The target is the SseB protein N-terminal domain-containing protein from Leucobacter komagatae.

Target sequence: MIPPVLYLPMRMSDDGTSGADLRELPDGRRALLAYTALDRLALQCGEEQPWSLVGIEALAELKSEHKFDVVAFDPEIAPQLRVGGKLL

Starting antibody Fv, numbered sequentially along each chain: VH: QVQLQQSAAELARPGASVKMSCKASGYGAKIANIHWVKQRPGQGLEWIGYIELNTGFTEYNQNFKDKTTLTADKSSSTAYMQLNSLTSEDSAVYYCARVRPTLSLAYWGQGTLVTVSA VL: DIVLTQSPASLAVSLGQRATISCRASESVKGEYFNYLNWFQQTPGQPPKLLIYGGSKLESGVPARFSGSGSGTDFSLNIHPMEEDDTAMYFCQQSHEVPWTFGGGTKLEIK

Structure prediction before any mutation:
Amino acid sequence: MIPPVLYLPMRMSDDGTSGADLRELPDGRRALLAYTALDRLALQCGEEQPWSLVGIEALAELKSEHKFDVVAFDPEIAPQLRVGGKLL
Amino acid sequence: QVQLQQSAAELARPGASVKMSCKASGYGAKIANIHWVKQRPGQGLEWIGYIELNTGFTEYNQNFKDKTTLTADKSSSTAYMQLNSLTSEDSAVYYCARVRPTLSLAYWGQGTLVTVSA
Amino acid sequence: DIVLTQSPASLAVSLGQRATISCRASESVKGEYFNYLNWFQQTPGQPPKLLIYGGSKLESGVPARFSGSGSGTDFSLNIHPMEEDDTAMYFCQQSHEVPWTFGGGTKLEIK
């Protein structure tokens, strides 16, 4: 059985480096956006959105780096947060 | 502008190996998913597999698993494909292509011609 | 493996008329939100060019005379009106299941 993987929308910096797209929730917590299927990422983030694969066990490693407080699985993205087929 | 630039044509002997490159440029190039496709002269298209530049993760068509090796250099946004144990059946044009979240191969390199002759 | 069967293998169409190419998949290529069926045009010496993705979505920069329809297992590419530049090979391709597979191709030419 193939272990589960997640699709993370990635934010590209001007210098060409990349990182996971983190969003601040209304309560001040930071959320990692994660999608359980790539077509869900395409629908919500855009058809030009860069992404990366991550194994589910790698989330524990990412969380241990203290980059985010929660994981948002398959979040809906408001249309105004997309431009040119990708997240703002 | 998203682009893929492939390395020059290769002429090789049976039993040898060749290694070709596909350099990605444009938005998101360093983390691109690069797919490889074979086309023998006057014939259809065969999907070989892909590599994710960000992680080195690969997935292969089982028919090509023993024939091909996909590698990447993230710092130069370059994917590589090595063909091993060449036979005349390996003579073909090899394309790289970049996929979008819709799993559509929207951007293609110009192709690398490999000719295997005795 | 998902087998894609294209028909016809060869097609000649008069300028200005409609060309229709079909693609039948041995298994459904429909995901939750998309049909993972794409159409490509290829002229000699050139890489394939994406025309239609998602079964029916027109790729940016592709003329509106190209259209795709169908869902699940049965898909069609339509070209109307047929123009001289449309002489090429056409391939359907599925990206729903590894290994990704292509149809056998349809040669389209002016009658």

All structures and binding effects here are model predictions, and experiments might show something different.

The first step combines heavy-chain Y27W, N54G and Y107R with light-chain Y36R. Beforehand, Y27 rests against target M12, P50 and K86, while N54, Y107 and Y36 hydrogen-bond to target S52, E48 and D39, respectively. The variant comes out behind in the prediction, so the starting antibody remains the working design. W27 keeps the same partners and R36 forms a salt bridge with D39, but G54 and R107 make no lasting contact. Their lost hydrogen bonds may outweigh the new charge pair, though no replacement can be blamed individually.

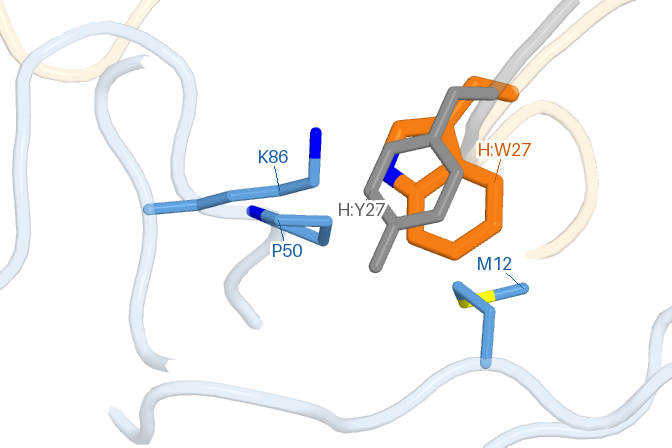
Heavy-chain Y27W beside target M12, P50 and K86, with the old side chain gray, the new one orange and target residues blue. Each close-up shows one of several predicted models, with close polar atoms joined by dashes; the text follows the consensus of the predictions, so the two can differ.

Next comes heavy-chain I31Y in CDR-H1, where the isoleucine lies against target M10, M12 and P50. The replacement is predicted to boost binding and enters the working design. Tyrosine keeps those partners and reaches target S18 with a hydrogen bond. Heavy-chain K30 also shifts from target G16 to M12 and S18. A broad ring probably suits this patch because methionine side chains are flexible and mold well around aromatics.

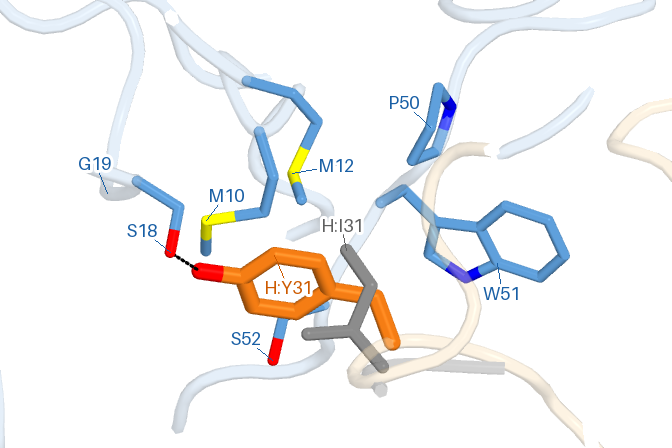
Heavy-chain I31Y with target M10, M12, S18 and P50.

The third step makes heavy-chain Y31F, E52Y, N54E and V99T. Y31 occupies the methionine patch, E52 touches target S52 and hydrogen-bonds to the L53 backbone, N54 bonds to target S52, and V99 leans on target W51. The result is a predicted loss, and the set is dropped. Y52 gains a hydrogen bond to W51, but F31 loses P50 and the S18 bond, while E54 and T99 only graze their partners. A looser hold on the target's W51–L53 strand may be responsible.

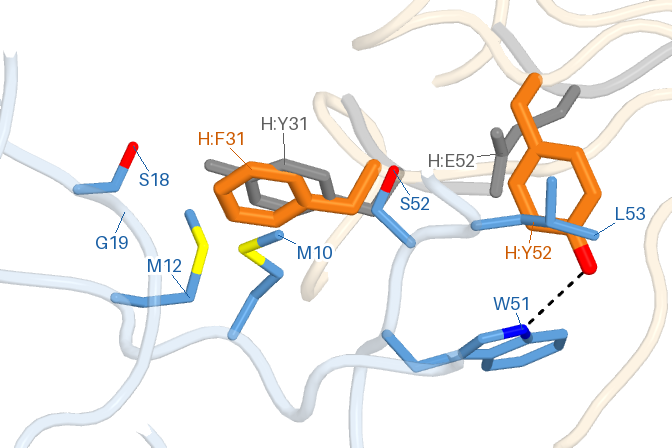
Heavy-chain Y31F and E52Y with target M10, M12, S18, W51, S52 and L53.

Heavy-chain R100, in CDR-H3, forms a salt bridge with target E48, and the following step tries R100H. This is predicted to diminish binding sharply, so arginine stays. The variant cannot be placed reliably on the target, leaving no new contacts to read. Histidine is shorter and mostly uncharged, so it probably cannot sustain the pairing.

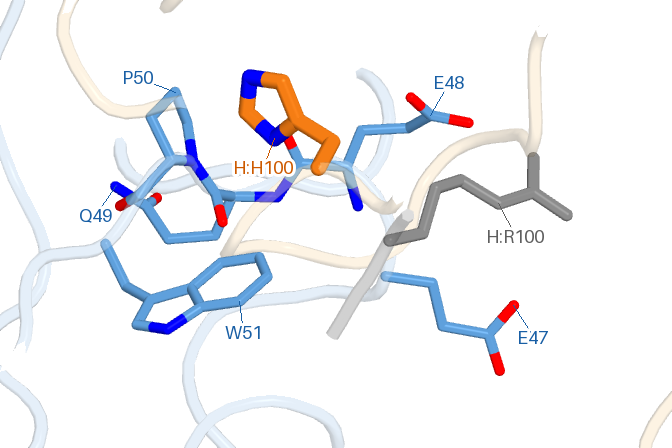
Heavy-chain R100H, overlaid on the earlier design's pose, near target E47, E48 and Q49.

Heavy-chain E52S shortens the CDR-H2 residue that lies along target S52 and L53 and bonds to the L53 backbone. It comes out far behind in the prediction and is discarded. No dependable binding arrangement emerges, perhaps because serine is too short to reach the strand.

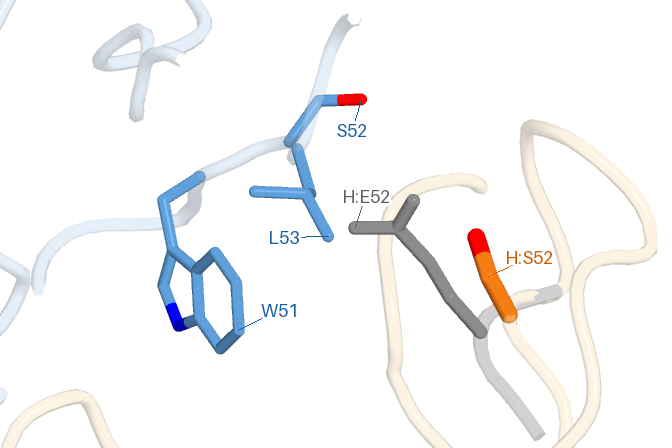
Heavy-chain E52S with target W51, S52 and L53.

Another step groups heavy-chain Y31F, N33F, E52Y and P101A. Y31 and E52 have the contacts already described, N33 touches target W51, and P101 nestles among target L38, L41, A42, E47, Q49 and W51. A predicted loss follows, leaving the working design unchanged. F33 still meets W51, and A101 retains A42 and W51 while adding a backbone hydrogen bond with E47. However, F31 loses the S18 bond, Y52 bonds to S52 but leaves L53, and heavy-chain N54 and F57 both let go of the strand. Weaker contact there is again a plausible cause.

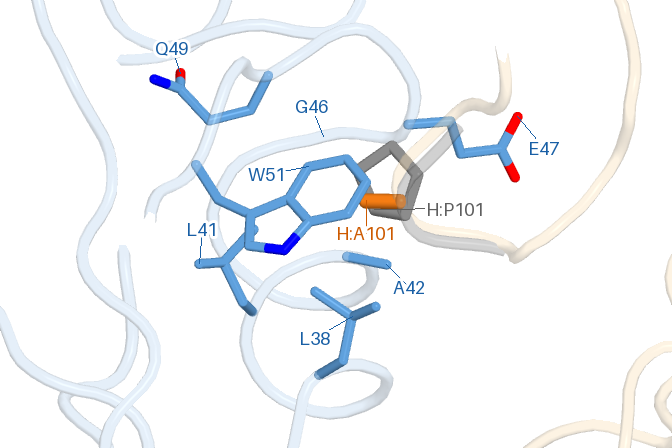
Heavy-chain P101A with target L38, L41, A42, E47, Q49 and W51.

Heavy-chain E52Y is then tried alone, exchanging the glutamate against target S52 and L53 for a ring. The predicted loss is large, and glutamate is retained. The model finds no trustworthy pose, so contacts cannot explain the result. With its present neighbors, this position may not accommodate tyrosine well.

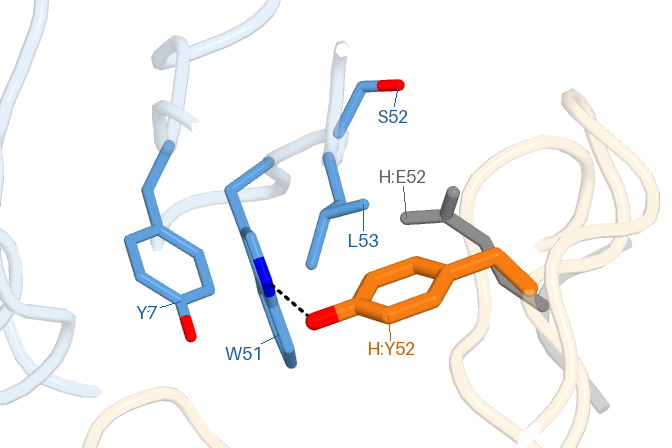
Heavy-chain E52Y with target Y7, W51, S52 and L53.

Heavy-chain P101F alters the proline lodged between the target's helix around L41 and its W51. The variant falls far behind in the prediction and is set aside. Its placement is uncertain, but a phenyl ring is plausibly too bulky for such an enclosed spot.

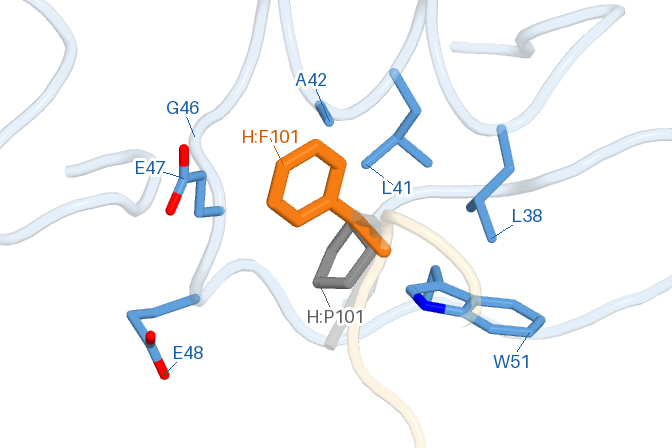
Heavy-chain P101F with target L38, L41, A42, E47 and W51.

With heavy-chain Y31H, a different ring takes the place of the tyrosine that touches target M10, M12, S18 and P50. The replacement is predicted to diminish binding greatly and is not kept. No convincing complex is modelled. The smaller, more polar histidine may be a poor partner for a mostly nonpolar patch.

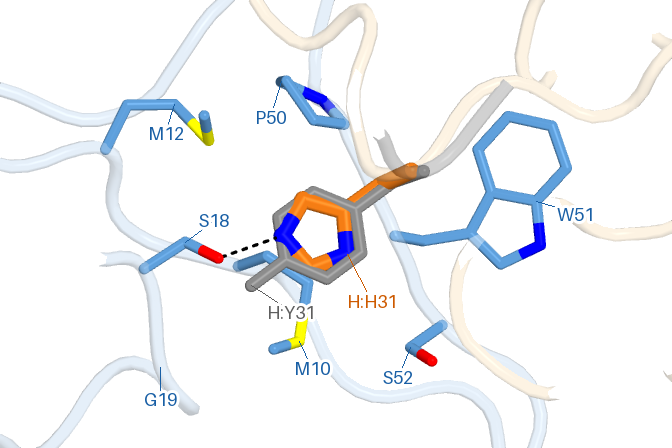
Heavy-chain Y31H with target M10, M12, S18 and P50.

Heavy-chain Y27L changes the nearby tyrosine resting on target M12, P50 and K86. This brings a large predicted loss, so Y27 stays. The pose is unresolved here too. Tryptophan preserved these contacts in the first step, which suggests that the surface prefers a flat ring to a branched side chain.

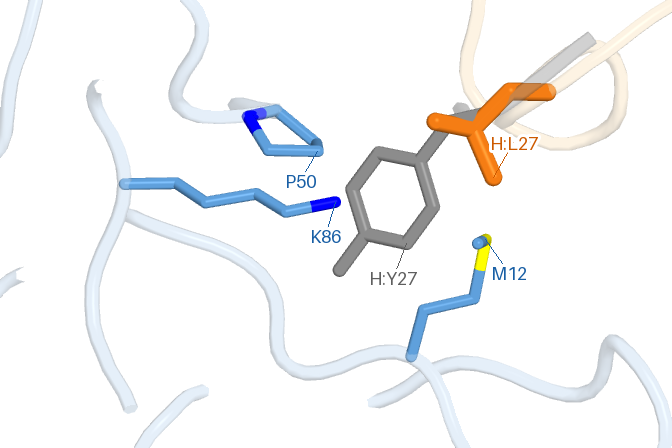
Heavy-chain Y27L with target M12, P50 and K86.

The next step joins heavy-chain G28Q, Y31H and T102F with light-chain Y33V. G28 only brushes target M12 and P50, Y31 covers the methionine patch, T102 touches target E47, and Y33 lies against target D39 and L43. The combination comes out far behind in the prediction and is dropped, with no reliable pose to inspect. Y31H alone does comparable damage, so little can be learned about the other replacements.

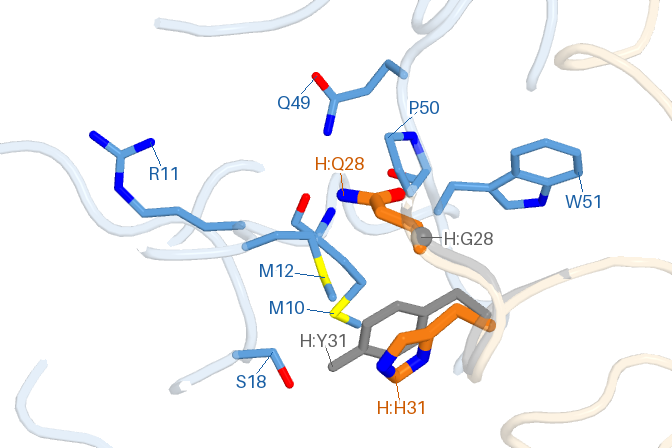
Heavy-chain Y31H and G28Q, overlaid on the earlier design's pose, with target M10, M12, S18 and P50.

Heavy-chain Y31F by itself removes just the hydroxyl from the tyrosine that hydrogen-bonds to target S18. Predicted binding is about level, and the working design keeps tyrosine. Phenylalanine still touches M10, M12, S18 and P50 without the bond. The advantage over isoleucine therefore seems to come mainly from the large hydrophobic ring.

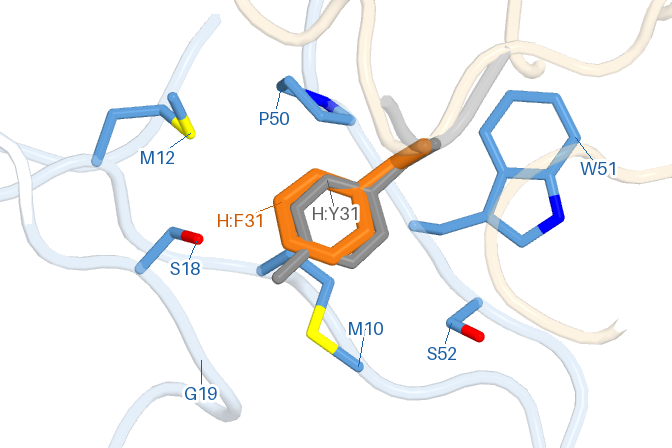
Heavy-chain Y31F with target M10, M12, S18 and P50.

Heavy-chain G28A adds a methyl group where glycine hardly reaches target M12 and P50. It comes out ahead in the prediction and is carried forward. Alanine now sits against both residues, although heavy-chain K30 releases M12 and Y31 releases P50. The methyl probably fills a small nonpolar gap, and it may also make the loop less flexible.

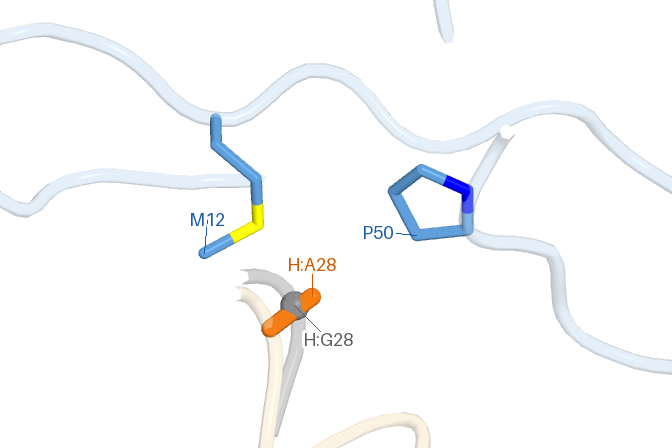
Heavy-chain G28A with target M12 and P50.

The following step combines heavy-chain E52Y, F57I and P101A with light-chain Y36H. E52 hydrogen-bonds to target S52 and the L53 backbone, F57 touches L53, P101 sits between the target's helix and W51, and Y36 by now scarcely meets target D39. The set yields a predicted gain, and all of it joins the working design.

Y52 lies along target W51, S52 and L53 and hydrogen-bonds to W51. I57 reaches both L53 and V54, A101 touches L38, A42 and W51, and H36 hydrogen-bonds to D39. Heavy-chain T55 now bonds to the L53 backbone and Y31 to the target G19 backbone, while heavy-chain N33 leaves W51. Since E52Y alone fared so poorly, its value appears to depend on context. The smaller I57 might make room for it, but no variant isolates that idea.

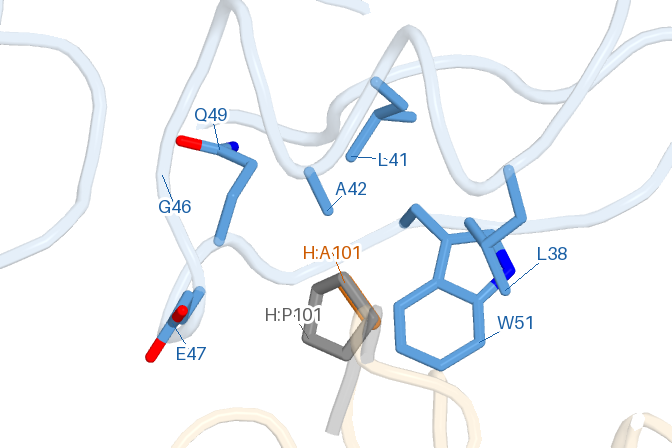
Heavy-chain P101A with target L38, L41, A42, E47, Q49 and W51.

Heavy-chain A101P restores proline where alanine touches target L38, A42 and W51. The prediction shows essentially no change, so alanine stays. Proline trades L38 for L41, E47 and Q49, and heavy-chain N33 regains W51. Either compact residue seems adequate, which suggests that the preceding gain came from the other replacements.

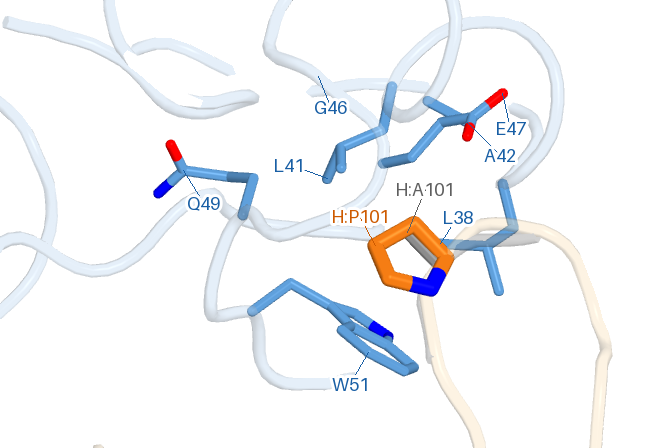
Heavy-chain A101P with target L38, L41, A42, E47, Q49 and W51.

Heavy-chain Y52I replaces the tyrosine that spans target W51 to L53 and hydrogen-bonds to W51. It is predicted to diminish binding severely and is not adopted. Isoleucine touches only L53, and heavy-chain T55 loses its bond to that residue's backbone. Hydrophobicity alone seems insufficient here, without the reach and hydrogen bonding that tyrosine or glutamate can offer.

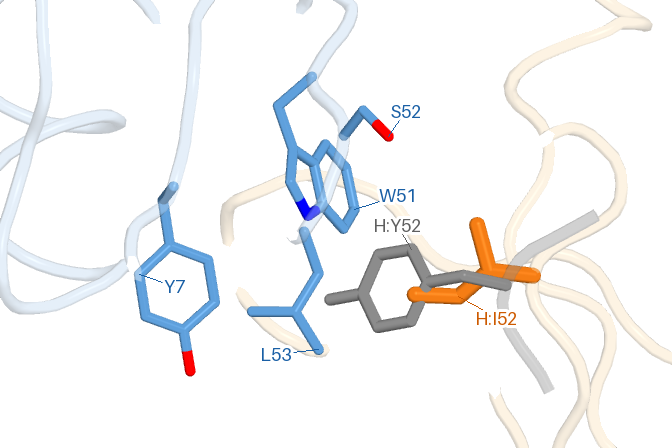
Heavy-chain Y52I with target Y7, W51, S52 and L53.

The best design overall carries heavy-chain G28A, I31Y, E52Y, F57I and P101A plus light-chain Y36H. It comes out far ahead of the start in the prediction, with a confidently modelled interface.

Final sequence: VH: QVQLQQSAAELARPGASVKMSCKASGYAAKYANIHWVKQRPGQGLEWIGYIYLNTGITEYNQNFKDKTTLTADKSSSTAYMQLNSLTSEDSAVYYCARVRATLSLAYWGQGTLVTVSA VL: DIVLTQSPASLAVSLGQRATISCRASESVKGEYFNHLNWFQQTPGQPPKLLIYGGSKLESGVPARFSGSGSGTDFSLNIHPMEEDDTAMYFCQQSHEVPWTFGGGTKLEIK

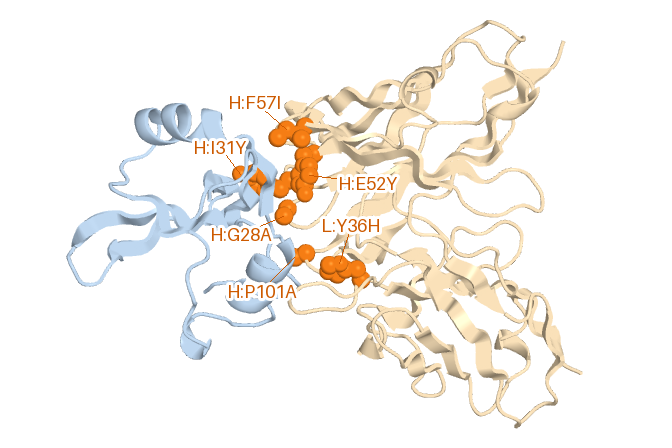
The whole final complex, with the target pale blue, the binder pale orange and side chains that differ from the start as orange spheres.

Against the target's M10, M12 and P50 patch, the predictions favor aromatic rings, with tyrosine at heavy-chain 27, tyrosine or phenylalanine at 31 and a small alanine between them at 28. Along the target's W51–V54 strand, they favor a long, hydrogen-bonding side chain at heavy-chain 52, with tyrosine succeeding only in the design that also has heavy-chain I57 and light-chain H36. Heavy-chain 101 needs something compact, such as alanine or proline.

The target's acidic residues are met by positive or hydrogen-bonding partners: heavy-chain R100 at E48, light-chain Y53 and K57 at E47, and light-chain H36 at D39, though only R100 is tested alone. In the heavy chain, the predictions argue against leucine at 27, histidine at 31 or 100, serine or isoleucine at 52, tyrosine at 52 without accompanying changes, and a bulky ring at 101.